Side-chain replacements in a minibinder against a DUF1573 protein

The target is a DUF1573 domain-containing protein from Bacteroidota.

Target sequence: MNLLRTRYYVGCLLMCIGFSSCHSVSDQTKIVAKDNIDLGAFTIGDTANFTIPVVNPTDETLKILDIKGSCECITINTYPKELRPQQTGTINATYSSEFEGKFLGVLYKNVVIKLNKKPFIHSVRLKVDIK

Starting minibinder: MKKELVRRIIEEFKDEVLEELKRQGQKKSVDELIKEIEESKGEDVYIWIEDGKLNILAFIGKKSQLFAFPLDAVKKIIEEQ

Predicted structure:
């Protein structure tokens, strides 16, 4: 069991024991973004613009070095090249179902964000449902 | 090397990797994925442990291919380095 990293308990306090001056916050250099986004349903040929909100919760400037999707179906349109401490930003992207061929059903895609500081990689899983 | 470890893990879990490729709507075979990784620069391939999983990322060209494996499932391969 690895409770040090109970992810959706990002409450940051799980490792504070007693009342010492424990202020260690797990993943202080990690951007905050959803791990999963449901883009909804598509008919082949449909496109949708979507956003991934991001926050730098740390006291250091973070740089977003690159962002890549898992297929040609995902276009990364714009994103902030850096986020100052506590700054929010938005990744703007497009999903195009034309690349799915004749598939019907649920598919999962990834958007991977490359950062200049640990943890250097943050991924977002996208769900699409082709009707 | 990092690429050799990645190749061994992908080959050991070929069926699981193929199923993930299908879940993503990708038509490439596992052998084609391995070839892409072997032909890439080492700096375009990443391995890290997070939340009890070993993560493998191929960040090659305009695409990213991410796979995650339960750490205990790949531990022996890692230890045979």
């Amino acid at each position: 069991m690895n409770l040090l990293r109970t992810r959706y308990y990002v409450g940051c306090l799980l490792m504070c024991i007693g009342f010492s001056s424990c202020h260690s916050v797990s993943d202080q250099t990690k951007i905050v973004a959803k791990d999963n986004i449901d883009l909804g349903a598509f008919t082949i040929g449909d496109t949708a613009n979507f956003t991934i909100p991001v926050v730098n919760p740390t006291d250091e400037t973070l740089k977003i070095l690159d962002i890549k999707g898992s297929c040609e179906c995902i276009t990364i349109n714009t994103y902030p090249k850096e986020l100052r401490p506590q700054q929010t930003g938005t990744i703007n992207a497009t999903y195009s179902s034309e690349f799915e061929g004749k598939f019907l059903g649920v598919l999962y895609k990834n958007v991977v964000i490359k950062l200049n500081k640990k943890p250097f990689i943050h991924s977002v899983r996208l769900k699409v449902d082709i009707k | 090397m990092k690429k050799e470890l990645v190749r061994r893990i992908i080959e050991e879990f070929k069926d699981e990797v193929l199923e993930e490729l299908k879940r993503q709507g990708q038509k490439k075979s596992v052998d084609e994925l391995i070839k892409e990784i072997e032909e890439s620069k080492g700096e375009d391939v990443y391995i890290w442990i997070e939340d009890g999983k070993l993560n493998i990322l191929a960040f090659i060209g305009k695409k990213s291919q991410l796979f995650a494996f339960p750490l205990d499932a790949v531990k022996k391969i890692i230890e045979e380095q």

All structures and binding outcomes described here are computational predictions, not measurements.

The first variant, Q24L in the binder's second helix, greatly underperforms the starting design in silico. Q24 hydrogen-bonds through its backbone to target K109, whereas the leucine variant cannot be placed reliably on the target. Leucine offers the same backbone, so the polar side chain probably matters too.

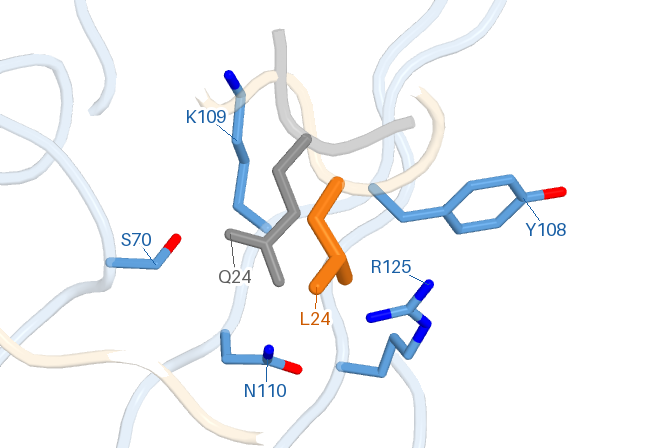
Q24L overlaid on the earlier pose near target Y108, K109 and N110, with the old side chain gray, the new one orange and target residues blue. Here and below, any dashes link polar atoms that lie close in one sampled model; a bond that most other predictions lack is treated as absent in the text.

S64R, in the third strand, brings a large predicted loss. Binder S64 rests against target K68 and V112 and hydrogen-bonds to the backbone of K68 and G69. With arginine, no dependable binding geometry emerges, plausibly because a long, positive side chain is hard to fit into this close approach beside a lysine.

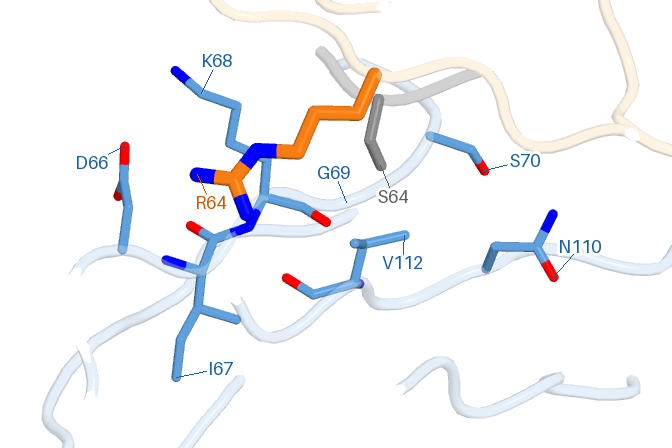
S64R overlaid on the earlier pose, near target K68, G69 and V112.

With V17I in the second helix, predicted binding is sharply reduced. V17 has no persistent contact with the target, yet one added methylene leaves the complex uncertain. The contacts do not explain this.

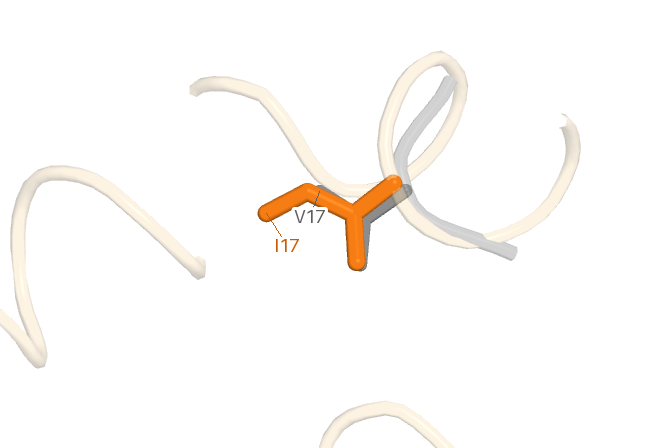
V17I, with no target residue near enough to be shown.

The loop replacement K62M makes a much poorer predicted binder. K62 only grazes target K68 and G69, and the methionine variant has no reliable placement. So faint a contact hardly accounts for the loss, which may instead reflect an effect on the loop.

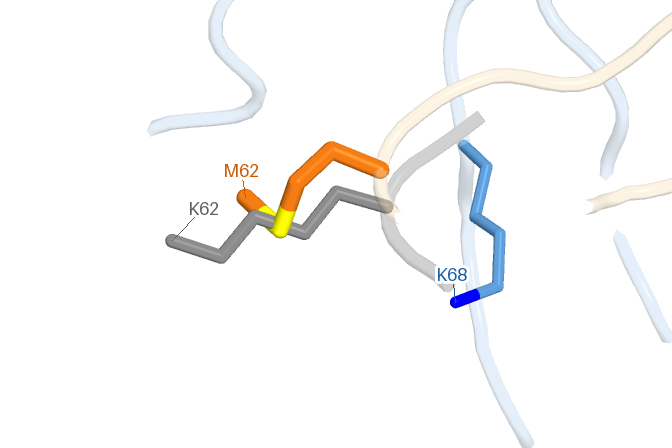
K62M overlaid on the earlier pose, beside target K68.

A variant combining E50Y, F59M and G61D underperforms in silico. In the starting design, binder E50 forms a salt bridge with target K30, F59 lies against D66, K68, V112 and K114, and the G61 backbone hydrogen-bonds to K68. The variant gives up both the acid at 50 and the ring at 59, but its pose is uncertain and no single replacement can be blamed.

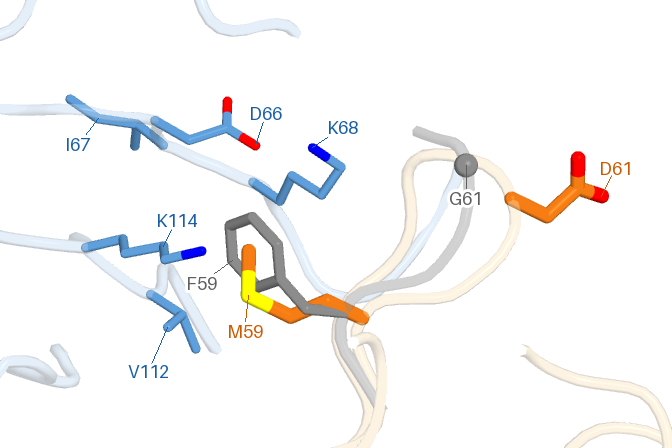
F59M and G61D among target D66, K68, V112 and K114.

Q24N produces a large predicted loss. Asparagine keeps the amide but is one carbon shorter, and no trustworthy pose remains in which to assess the bond to target K109. Together with Q24L, this suggests that position 24 needs both the reach and the polarity of glutamine.

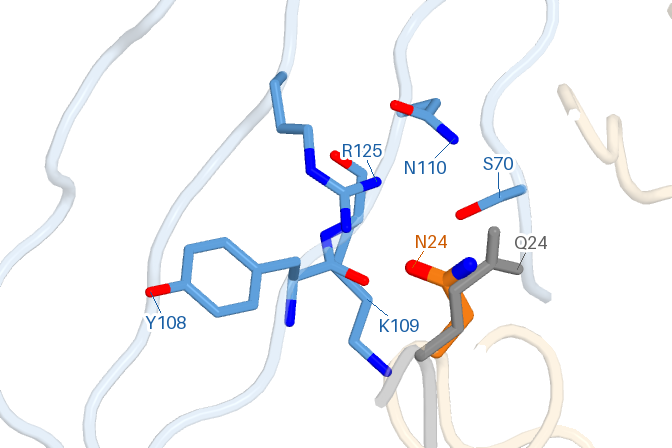
Q24N overlaid on the earlier pose, near target S70, Y108 and K109.

Predicted binding falls steeply with E50L in the first strand. Leucine cannot form the glutamate's salt bridge with target K30, and the complex is no longer well defined. Tyrosine also removed this charge, so both results are consistent with a preference for an acid here.

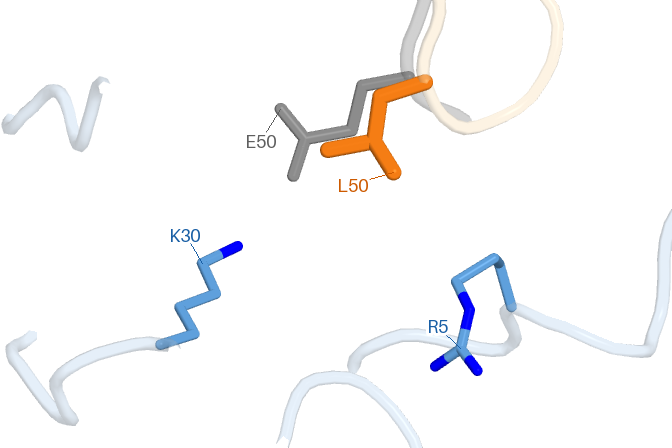
E50L overlaid on the earlier pose, with target R5 and K30.

Together, E20Q, D51E and K62N give a far poorer predicted binder. E20 pairs with target R125, while the binder's loop residues D51 and K62 have little or no target contact. Neutralizing that salt bridge is a plausible cost, but the variant has no reliable pose, and K62 has already proved sensitive on its own.

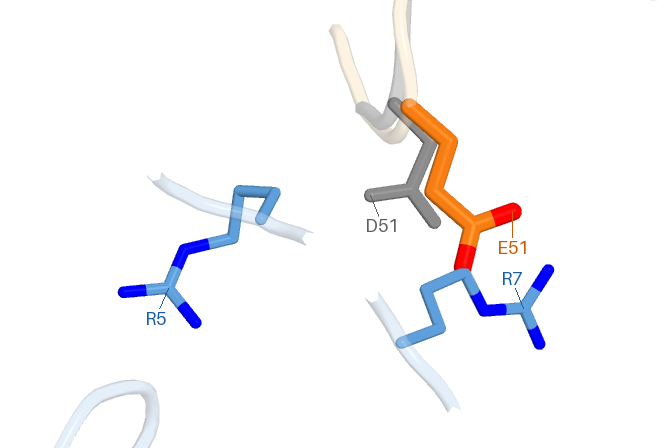
D51E overlaid on the earlier pose, near target R5 and R7.

K62G underperforms in silico by a wide margin. Removing the side chain that brushes target K68 and G69 leaves the binder's position unresolved, as methionine did. Every replacement tried at 62 loses the positive charge, which may matter, although the contacts do not show why.

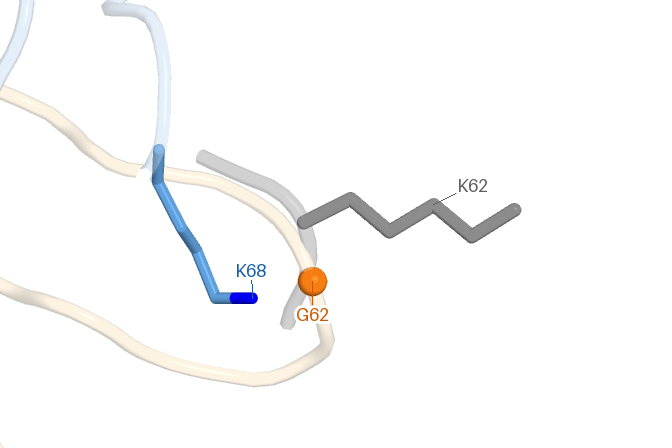
K62G beside target K68.

G61E leaves predicted binding essentially unchanged, and the starting design remains the current lead. Glutamate keeps the backbone hydrogen bond that glycine makes to target K68 and adds no salt bridge. The position apparently tolerates an acid because its contact runs through the main chain.

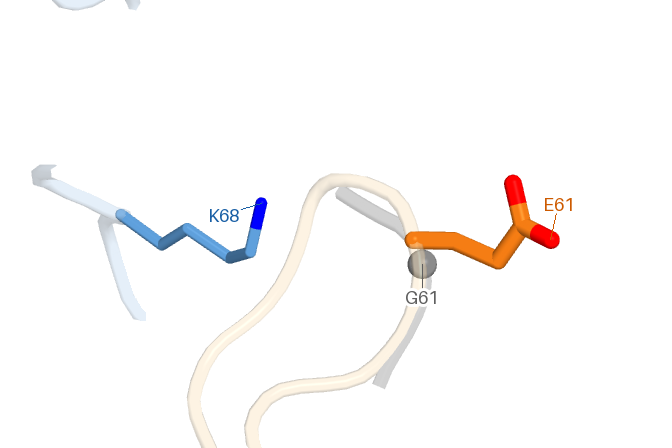
G61E beside target K68.

S64A improves predicted binding and becomes the current lead. Alanine gives up serine's side-chain hydrogen bonds to the backbone of target K68 and G69, but still rests on K68 and V112 and keeps the main-chain bond with G69. Set against the arginine result, this suggests that a small side chain fitting snugly by the valine is worth more than the hydroxyl.

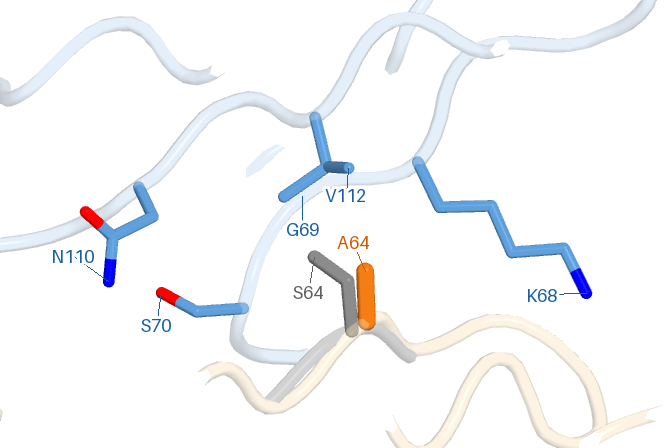
S64A with target K68, G69 and V112.

Adding N55K in the second strand gives a further predicted gain, and it is carried forward. Neither asparagine nor lysine steadily touches the target. Elsewhere, binder R23 stops packing against target Y108, and binder Y46 against target K114, so the contacts offer no explanation for the gain.

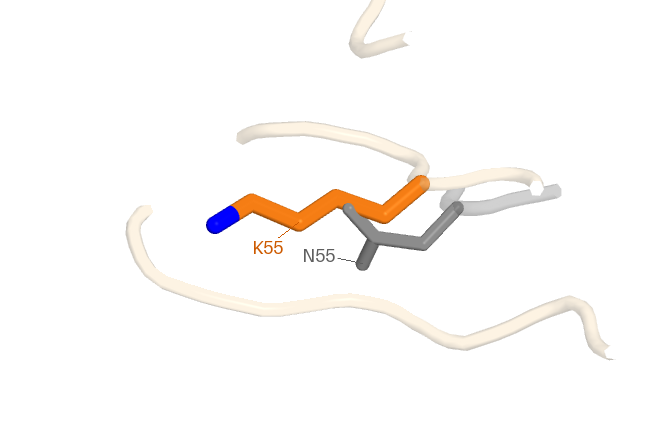
N55K, with no target residue near enough to be shown.

The variant with L21F, R23Q and W48Y outperforms the current lead in silico and takes its place. Binder R23 held a positive charge close to target R125; glutamine instead hydrogen-bonds to that arginine while keeping the main-chain bond with Y108. Y48 lies on target I121 as tryptophan did, and position 21 still has no lasting target contact. Binder Y46 again packs against target K114, and binder K63 gains contact with C71. Trading repulsion for a hydrogen bond is an appealing explanation, but R23Q is not tested alone.

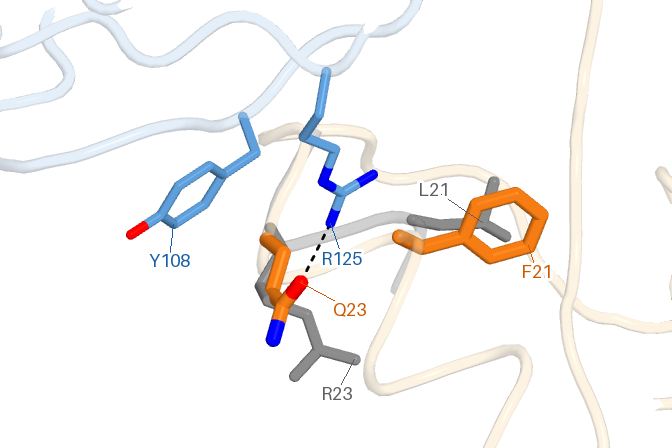
R23Q and L21F, with target Y108 and R125.

Combining K22R, Q24S and K63R reduces predicted binding. In the current lead, Q24 hydrogen-bonds to target S70 as well as K109; serine loses those bonds and merely touches S70. R63 exchanges the lysine's contact with S70 for a salt bridge to target E72, still touching C71, while R22 stays peripheral. Binder E20 gains a bond to target N110 and Q23 one to K109, but Q23 loses R125 and bonds differently to Y108, and Y46 no longer packs on K114. The new interactions seem not to offset this rearrangement, though its cause is not isolated.

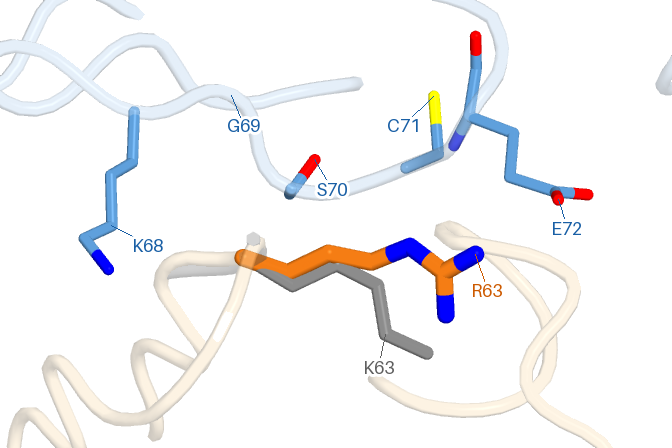
K63R near target S70, C71 and E72.

Q24S with I56V and Q65Y results in a large predicted loss. Here S24 keeps the backbone bond to target K109 but lacks glutamine's bond to S70. Binder positions 56 and 65 make no steady target contact before or after. The shortened side chain at 24 fits the earlier losses there, although the accompanying replacements may contribute.

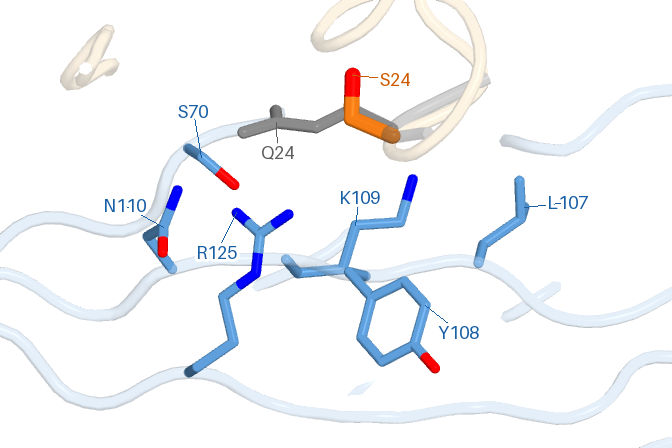
Q24S near target S70, Y108 and K109.

F59I, in the second strand, yields a poorer predicted binder. Phenylalanine spans target D66, K68, V112 and K114, whereas isoleucine reaches only K68. Binder G61 and A64 also lose their contacts with K68, and new hydrogen bonds from binder E20 to target N110 and Q65 to S70 do not make up the difference. A broad, flat ring probably covers the valine and the lysines' aliphatic stems better, consistent with the loss in the variant containing F59M.

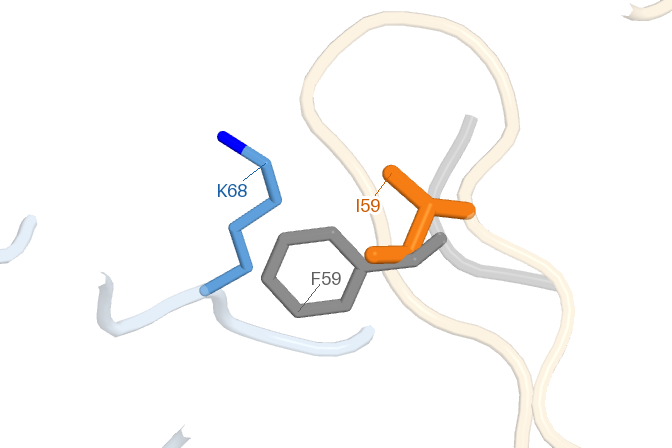
F59I beside target K68, with the earlier binder overlaid on the new pose.

The best design overall carries L21F, R23Q, W48Y, N55K and S64A. It is a far better predicted binder than the starting design, and its interface is modelled with confidence.

Final minibinder: MKKELVRRIIEEFKDEVLEEFKQQGQKKSVDELIKEIEESKGEDVYIYIEDGKLKILAFIGKKAQLFAFPLDAVKKIIEEQ

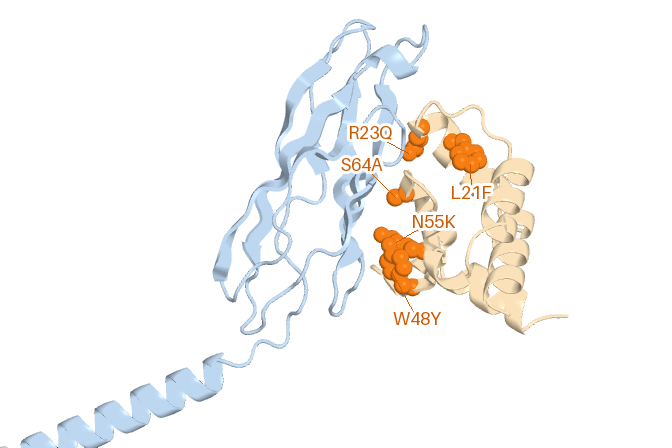
The final complex, with the target pale blue, the binder pale orange and side chains that differ from the start as orange spheres.

For this target, the predictions favor close nonpolar packing from the binder's strands and polar contacts from its second helix. On the strands, they favor an aromatic ring at 59 over target K68, V112 and K114, and a small alanine at 64, whose backbone pairs with G69. Binder L57 and Y48 cover target I121, Y46 engages K114, and K63 lies against S70 and C71. On the helix, the favored arrangement has an acid at 20 and a neutral amide at 23 facing target R125, with a full-length glutamine at 24 reaching S70. Position 61 works through its backbone and accepts either glycine or glutamate.

The predictions argue against a long, charged side chain at 64, losing the ring at 59, shortening or removing the amide at 24 and, more tentatively, placing a positive charge beside target R125. They also favor keeping binder V17, E50 and K62, although none is among the main contacts of the final interface.